Designing an antibody Fv against ClpS

The surface covered here lies on bacterial ClpS, the adapter protein of the ATP-dependent Clp protease. It has a helical part, where aromatic side chains sit among charged ones, and a neighbouring stretch of strands. All structures and rankings below come from computation, and no experiment backs them.

Target: MAESPTPVATPLTTETPSTSAGDGLEARVIVYNCDCHTYQQVIGLFCECIPGMTASRAFELAWKIDHHGEAVVFTGAWKQAEEIAGKLGNGGLRVAIQ

Starting Fv: VH: EVQLQQSGPELVQPGASVKISCKTSGYFLEYMEIHWVKQSHGKSLEWIGGIDALDGDTSYKQSFKDKATLTVDKSSSTAYMELNSLTSEDSAVYYCATLEFYYWGQGTLVTVSA VL: DILLTQSPAILSVSPGERVSFSCRASQSVGNSLHWFQQRINGSPRLLIEYASTLQSGIPSRFSGSGSGTDFTLTINSVESEDIADYYCQQDHYTPSTFGSGTKLEIK

In silico complex, binder last:
Amino acid sequence: MAESPTPVATPLTTETPSTSAGDGLEARVIVYNCDCHTYQQVIGLFCECIPGMTASRAFELAWKIDHHGEAVVFTGAWKQAEEIAGKLGNGGLRVAIQ
Amino acid sequence: EVQLQQSGPELVQPGASVKISCKTSGYFLEYMEIHWVKQSHGKSLEWIGGIDALDGDTSYKQSFKDKATLTVDKSSSTAYMELNSLTSEDSAVYYCATLEFYYWGQGTLVTVSA
Amino acid sequence: DILLTQSPAILSVSPGERVSFSCRASQSVGNSLHWFQQRINGSPRLLIEYASTLQSGIPSRFSGSGSGTDFTLTINSVESEDIADYYCQQDHYTPSTFGSGTKLEIK
């Protein structure tokens, strides 16, 4: 079975939690640029999937992703980060948890 | 390229008000969250408040609620901070910043003369 | 308000040495701790976001670690251009607050 999401050349799931950053009780959800979504699609996904997200903050994050290649879109508990990353990944975004 | 260009230095008397501008370019202002930061000479940075340009929502550090007023003018792509009732303790460099403090203005020196 | 205590106030090192900057929060801020550089007469420059995420355009000799209340910024091999003041900032709680700063001097 070929396993290659459009923006990622590795396994079909989000990247596993890393032990390298922080102390392991807090996670960061990172979204990478893939040129596969419009700003409106990304803003919509961020507002739907990330608690407390506003349209202006979502736009700022989308802009950072587009111009800097990535942005941290959520930080918090690992369980919540996994849920958010899953929802964003289901929307087709390239997502990692660290 | 996002740029934040602040108005020039101000020399003002105690009791006066000053309005500092922060003109944005290279980004859509209506989607910015603009933050303002004070830095007194030889001291650390102090967050004053922020404004969401989309809906005009503001938040302020409690100590600045009666000192600072944040506004935006979308038509000129400019954010403003007004400081009122100035005293010598208000003498500082004031910065605007956006995109979660990734972009900063060059700073505006305010000097309140005795 | 969250107090961020940076230590030491001054670090004085030789070029090529490894240095570490400490930032301690009065209560947990999770990963919402960011590091800034400010050169003389310059605006603050974001180095590290969310404790450990290196920002675009920042040299790889900079790194960050920590979570909760204890955070560290590290420069693996100090260069003369790194002479600056360094600040930590938290934005987990409103108001956002900055640390007292650490001045880096090069011998």
């Amino acid at each position: 079975m070929a396993e290659s999401p459009t923006p990622v050349a590795t396994p079909l799931t989000t990247e596993t939690p890393s032990t390298s950053a922080g102390d392991g009780l807090e996670a960061r959800v990172i979204v990478y640029n893939c040129d596969c979504h419009t700003y409106q699609q990304v803003i919509g996904l961020f507002c739907e999937c990330i608690p407390g997200m506003t349209a202006s903050r979502a736009f700022e994050l989308a802009w950072k992703i587009d111009h800097h290649g990535e942005a941290v879109v959520f930080t918090g508990a690992w369980k919540q980060a996994e849920e958010i990353a899953g929802k964003l990944g289901n929307g087709g975004l390239r997502v990692a948890i660290q | 390229e996002v740029q934040l260009q602040q108005s020039g230095p101000e020399l003002v008397q105690p009791g006066a008000s000053v309005k500092i501008s922060c003109k944005t370019s290279g980004y859509f202002l209506e989607y910015m969250e603009i933050h303002w930061v004070k830095q007194s000479h030889g001291k650390s940075l102090e967050w004053i408040g922020g404004i969401d340009a989309l809906d005009g929502d503001t938040s302020y550090k409690q100590s600045f609620k009666d000192k600072a007023t944040l506004t935006v003018d979308k038509s000129s792509s400019t954010a403003y901070m007004e400081l009122n009732s100035l005293t010598s303790e208000d003498s500082a460099v004031y910065y605007c910043a956006t995109l979660e403090f990734y972009y900063w203005g060059q700073g505006t020196l305010v000097t309140v003369s005795a | 308000d969250i107090l961020l205590t940076q230590s030491p106030a001054i670090l004085s090192v030789s070029p090529g040495e490894r240095v570490s900057f400490s930032c301690r929060a009065s209560q947990s801020v999770g990963n919402s701790l960011h590091w800034f550089q400010q050169r003389i007469n310059g605006s603050p420059r974001l180095l590290i976001e969310y404790a450990s995420t290196l920002q675009s355009g920042i040299p790889s000799r900079f790194s960050g670690s920590g979570s909760g209340t204890d955070f560290t910024l590290t420069i693996n091999s100090v260069e003369s251009e790194d002479i600056a003041d360094y600040y930590c900032q938290q934005d987990h709680y409103t108001p956002s607050t900055f640390g007292s700063g650490t001045k880096l001097e090069i011998k």

HC and LC mark the antibody's heavy and light chains, and residues without either label belong to the target. Numbering runs sequentially along each chain, not by an antibody scheme. At the outset, HC lies mainly over helical residues F59, E60, W63 and H68, while LC reaches strand residues E26, R28, V72 and T75. Each mutant is compared with the template, the best design so far.

We begin with LC G30→S in CDR-L1 and LC Q55→A in CDR-L2. The glycine only grazes E26, and the glutamine only grazes K64. Computed binding goes down, and the starting template stays. The mutant has no reliable pose, and such faint original contacts do not explain the loss.

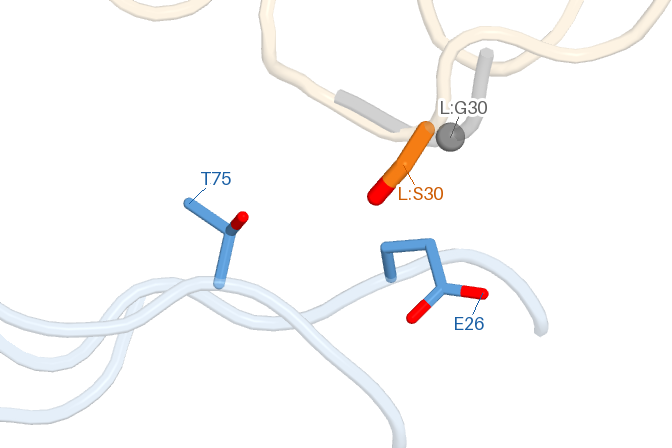
LC G30→S near E26 and T75, with the old side chain gray, the new one orange and target residues blue. These views use one predicted model apiece and draw its polar contacts as dashes; the discussion ignores those that don't recur across predictions.

The next mutant combines HC Y31→A and LC Y50→R. The CDR-H1 tyrosine rests on F59, while the CDR-L2 tyrosine lies against R28, V72 and T75 and makes a backbone hydrogen bond with R28. Predicted affinity is far lower. No dependable pose emerges, but losing both rings plausibly strips away packing, and arginine would bring positive charge close to R28.

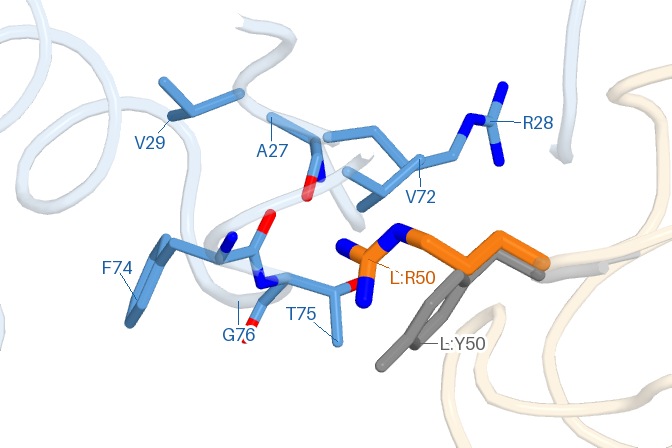
LC Y50→R, overlaid on the template's pose, near R28, V72 and T75.

HC G26→N changes a CDR-H1 residue that has no lasting contact with ClpS. Computed binding is essentially unchanged, and the template is kept. The pose shifts, but asparagine finds no steady partner either, which probably explains the indifference.

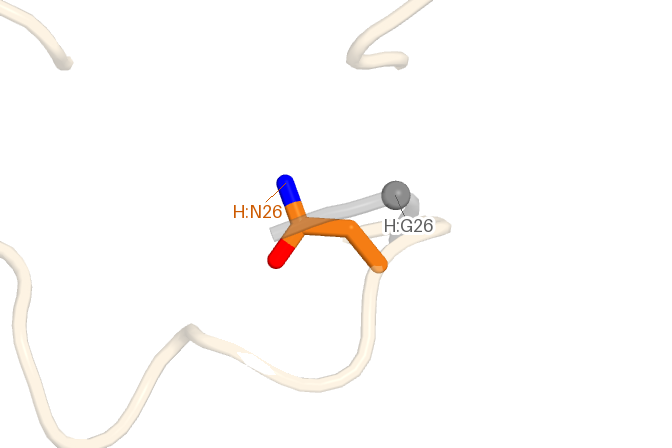
HC G26→N, with no target residue near enough to draw.

Now take HC L99→D with LC S52→I. The leucine, in CDR-H3, packs against E60 and W63, and the serine, in CDR-L2, hydrogen-bonds to R28. This mutant is predicted to bind much worse and cannot be placed with confidence. Aspartate would put a negative charge beside E60, and isoleucine cannot replace the serine's hydrogen bond, so either could be responsible.

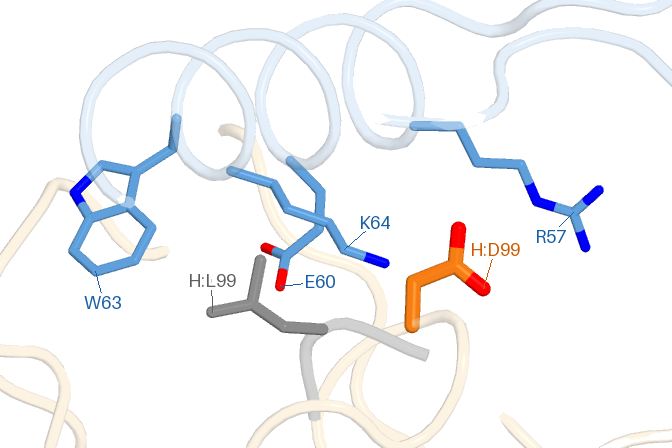
HC L99→D among R57, E60, W63 and K64.

HC Y103→K and LC Y50→A each replace a tyrosine. The first, in CDR-H3, leans on W63 and hydrogen-bonds to H68, and the second covers R28, V72 and T75. Computed binding goes down sharply, leaving no trustworthy pose. Neither flexible lysine nor tiny alanine offers a broad, flat face, so lost ring packing is a likely cause.

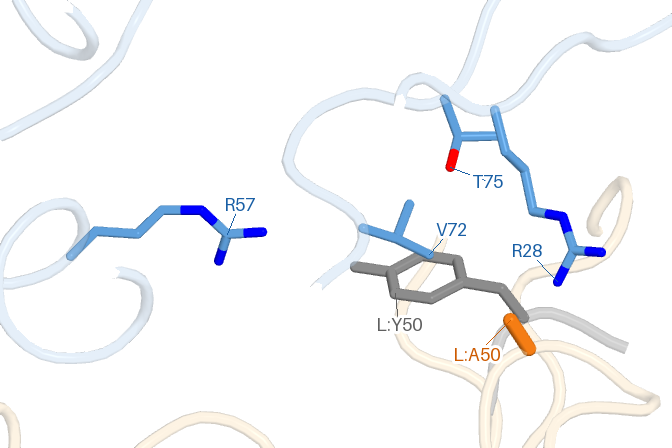
LC Y50→A near R28, R57, V72 and T75.

LC Y50→R returns, this time with HC D52→N in CDR-H2, where aspartate hydrogen-bonds to S56. Predicted affinity is lower, and the pose is again uncertain. Every mutant lacking LC Y50 has lost ground, which suggests the ring matters, although it is never changed alone.

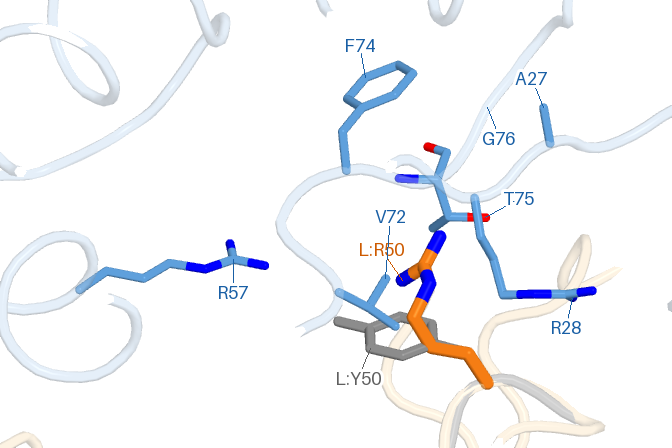
LC Y50→R, superimposed on the template's pose, beside R28, R57, V72 and T75.

Consider LC N31→L with LC T53→L. The asparagine, in CDR-L1, touches E26 and hydrogen-bonds to its backbone, while the threonine, in CDR-L2, rests on V72. The mutant is predicted to bind better and becomes the template. LC L31 spreads over E26, A27 and R28, and LC L53 meets R28 and I30. Elsewhere, HC E100 gains a salt bridge to K64 and escapes its proximity to E60, while LC S56 leaves H68. Long charged side chains have nonpolar stems, and covering these may repay the lost hydrogen bond.

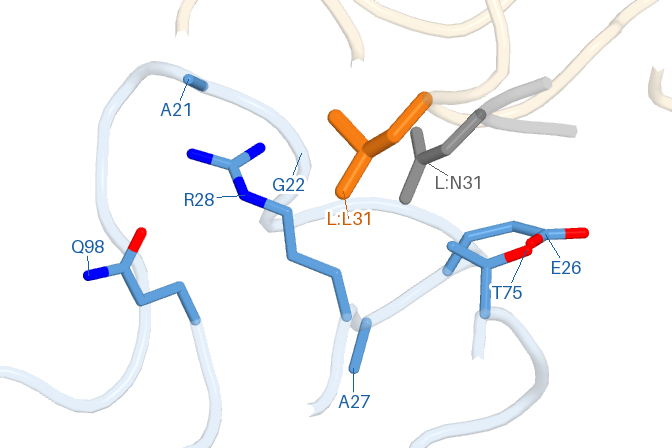
LC N31→L near E26, A27, R28 and T75.

HC Y102→E replaces a CDR-H3 ring that packs against H68, and LC G30→S accompanies it, again replacing the glycine that brushes E26. Computed binding goes up, and both substitutions are carried forward. HC E102 keeps the H68 contact and adds a hydrogen bond to it. LC S30 touches and hydrogen-bonds to E26, and LC L31 now reaches T75. The added polar pairings probably help. Since the same serine appeared in a losing mutant, either its partner substitution or the template matters.

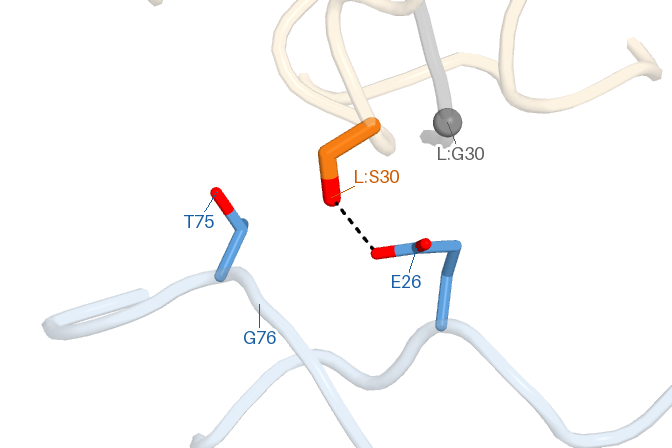
LC G30→S beside E26, T75 and G76.

HC E33→N is made alone. This CDR-H1 glutamate hydrogen-bonds to S56, packs against E60 and makes a backbone hydrogen bond with it, which leaves the two negative charges close together. Predicted affinity is higher, giving a new template. Asparagine preserves those contacts and adds a further hydrogen bond to E60. The neutral amide apparently turns a repulsive neighbour into a partner.

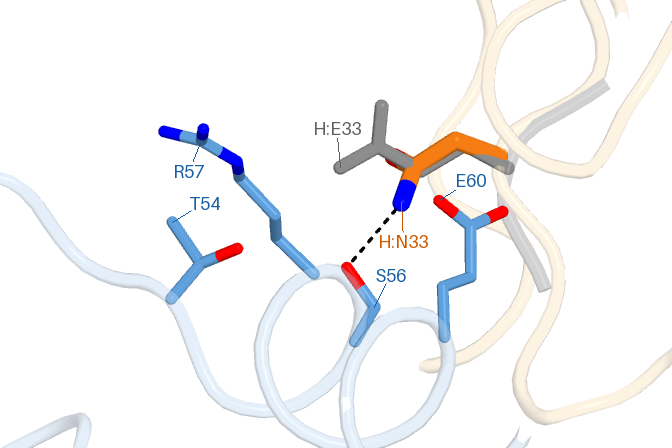
HC E33→N near S56, R57 and E60.

In HC E100→F with LC S32→Y, aromatic rings replace a CDR-H3 glutamate salt-bridged to K64 and a CDR-L1 serine hydrogen-bonded to T75. The pair is predicted to bind worse and is dropped. Phenylalanine lies against R57, E60, L61 and K64, and tyrosine touches T75 and hydrogen-bonds to it, backbone included. More contact need not help: a ring among charged groups may cover them without satisfying them, though the tyrosine could also be at fault.

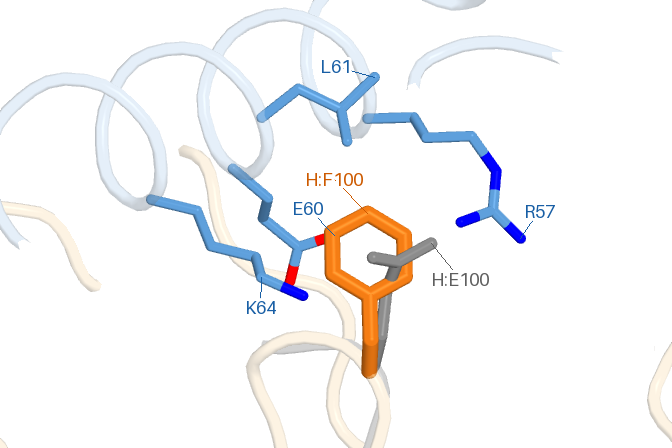
HC E100→F among R57, E60, L61 and K64.

HC E100→Q alters the same salt-bridging glutamate, together with LC H92→R in CDR-L3, where histidine scarcely reaches T75. Computed binding goes up, so this becomes the template. Glutamine rests against R57 and hydrogen-bonds to it, and arginine hydrogen-bonds to T75. LC Y50 also gains a hydrogen bond to R57, and LC S30 packs against E26. Glutamine can still pair with polar neighbours, but the gain may equally come from arginine's longer reach.

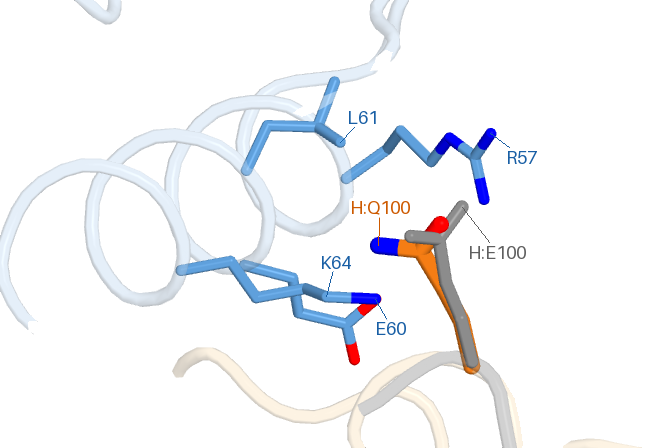
HC E100→Q with R57, E60, L61 and K64.

LC S32→N and LC S52→D replace serines that hydrogen-bond to T75 and R28, respectively. Predicted affinity hardly moves, and the serines stay. Asparagine keeps the bond to T75 and aspartate forms a salt bridge with R28, but LC L31 loses its packing against E26 and LC Y50 its packing against R28. The gain and losses may simply cancel.

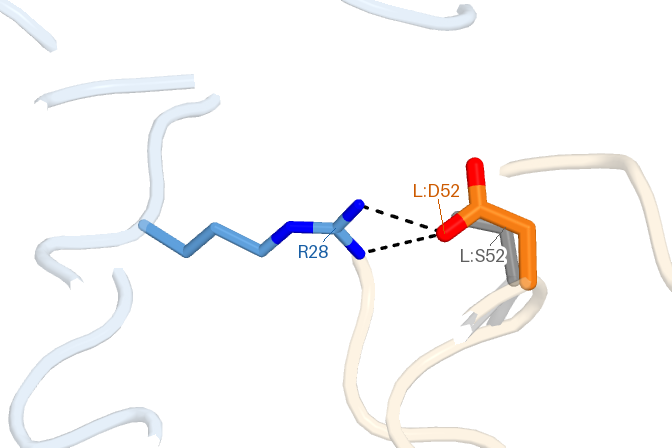
LC S52→D next to R28.

HC L99→F and HC Y103→D both change residues that lie on W63, the leucine also touching E60. Computed binding goes down steeply. Phenylalanine contacts E60 and K64 but misses W63, and aspartate holds no stable contact. HC Q100 switches its hydrogen bond from R57 to K64, HC N33 lets go of S56, and HC E102 no longer packs against H68. Uncovering the tryptophan probably unsettles the surrounding loops.

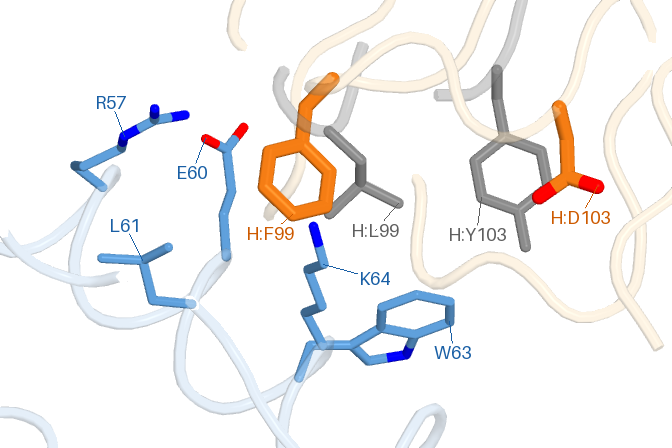
HC L99→F and HC Y103→D around R57, E60, L61, W63 and K64.

HC I34→M changes a CDR-H1 residue with no regular target contact, while HC Q100→E restores the charge where glutamine pairs with R57. The mutant is predicted to bind better and takes over as template. Glutamate now bridges both R57 and K64, and methionine remains out of contact. HC F28 gains W63, HC L54 gains A55, and LC S30 hydrogen-bonds to the G76 backbone, though LC Y50 loses its bond to R57. An acid suits these basic neighbours, but methionine may contribute indirectly by adjusting the loop.

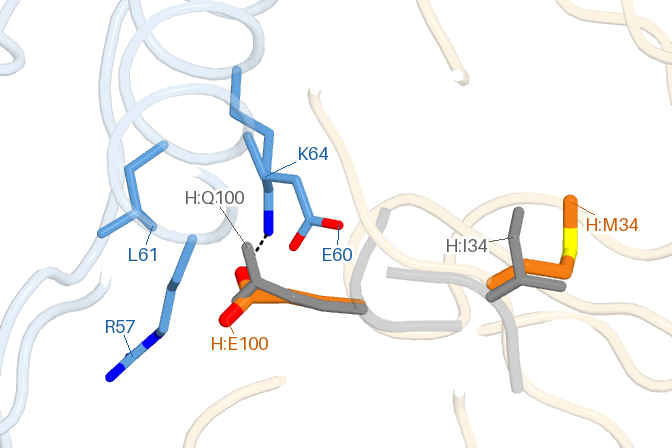
HC Q100→E and HC I34→M, with R57, E60, L61 and K64.

Next come HC Y31→N and LC S30→D. The tyrosine sits on F59, and the serine touches E26 and hydrogen-bonds to it and to the G76 backbone. Predicted affinity is much lower. Asparagine still reaches F59, but aspartate forfeits the serine's hydrogen bonds and sets its charge against E26. The HC F28 contact with W63, the HC L54 contact with A55 and the LC R92 bond to the T75 backbone also vanish. Repulsion is a plausible cause, as is the missing ring.

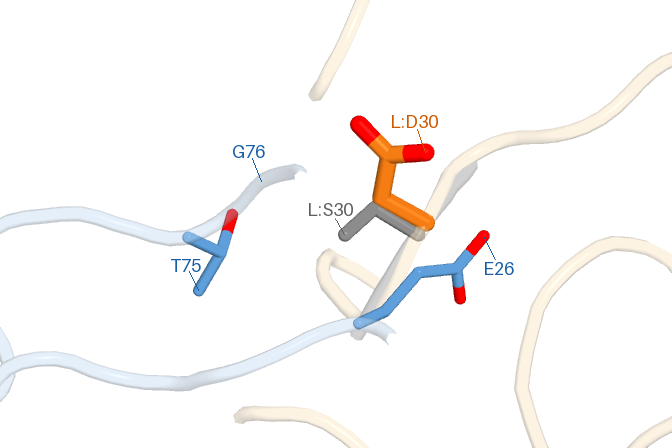
LC S30→D beside E26, T75 and G76.

LC S30→K, on its own, puts a positive charge in place of that serine bonded to E26 and G76. It is predicted to bind far worse. Lysine does touch E26 and form a salt bridge, but the serine's hydrogen bonds disappear, LC L31 leaves T75, and LC R92 loses its bonds to T75. With both charges faring badly, this position seems to need a small, neutral hydrogen-bonding group that leaves its neighbours in place.

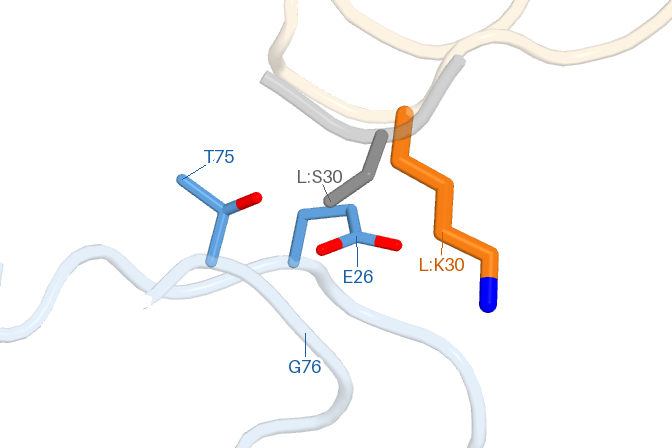
LC S30→K near E26, T75 and G76.

The best design is therefore the template that took in HC I34→M. Relative to the start, it carries HC E33→N, HC I34→M, HC Y102→E, LC G30→S, LC N31→L, LC T53→L and LC H92→R, with glutamate back at HC position 100. It is predicted to bind far better than the starting Fv, with a confidently modelled interface.

Final Fv: VH: EVQLQQSGPELVQPGASVKISCKTSGYFLEYMNMHWVKQSHGKSLEWIGGIDALDGDTSYKQSFKDKATLTVDKSSSTAYMELNSLTSEDSAVYYCATLEFEYWGQGTLVTVSA VL: DILLTQSPAILSVSPGERVSFSCRASQSVSLSLHWFQQRINGSPRLLIEYASLLQSGIPSRFSGSGSGTDFTLTINSVESEDIADYYCQQDRYTPSTFGSGTKLEIK

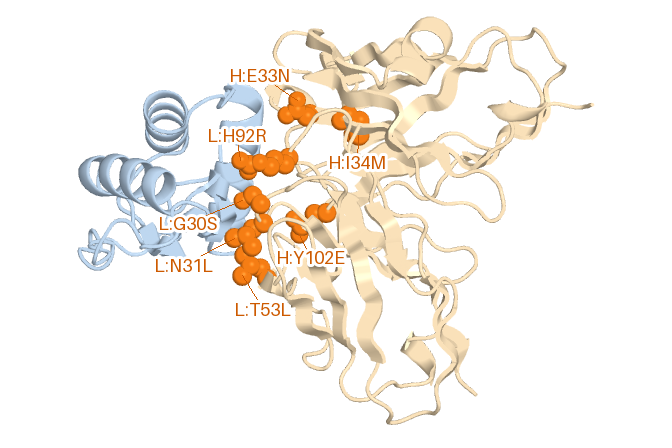
The final complex, with ClpS pale blue, the Fv pale orange and side chains that differ from the start as orange spheres.

On the helical part of ClpS, the predictions favor aromatic and aliphatic cover for F59 and W63, supplied by HC Y27, F28, Y31, M32, L99 and Y103 (all heavy-chain positions). They favor a neutral amide at HC 33 facing E60, and a polar residue at HC 100, ultimately a glutamate between R57 and K64. HC E102 provides a hydrogen-bond partner for H68.

On the strands, they favor the LC Y50 ring over R28, V72 and T75, leucines at LC 31 and LC 53, a small serine at LC 30 for E26 and G76, and LC R92 reaching T75. Many of these preferences rest on paired substitutions and remain tentative. The predictions argue against uncovering W63, removing LC Y50, crowding E60 or E26 with acids, and buying a salt bridge at the expense of neighbouring contacts.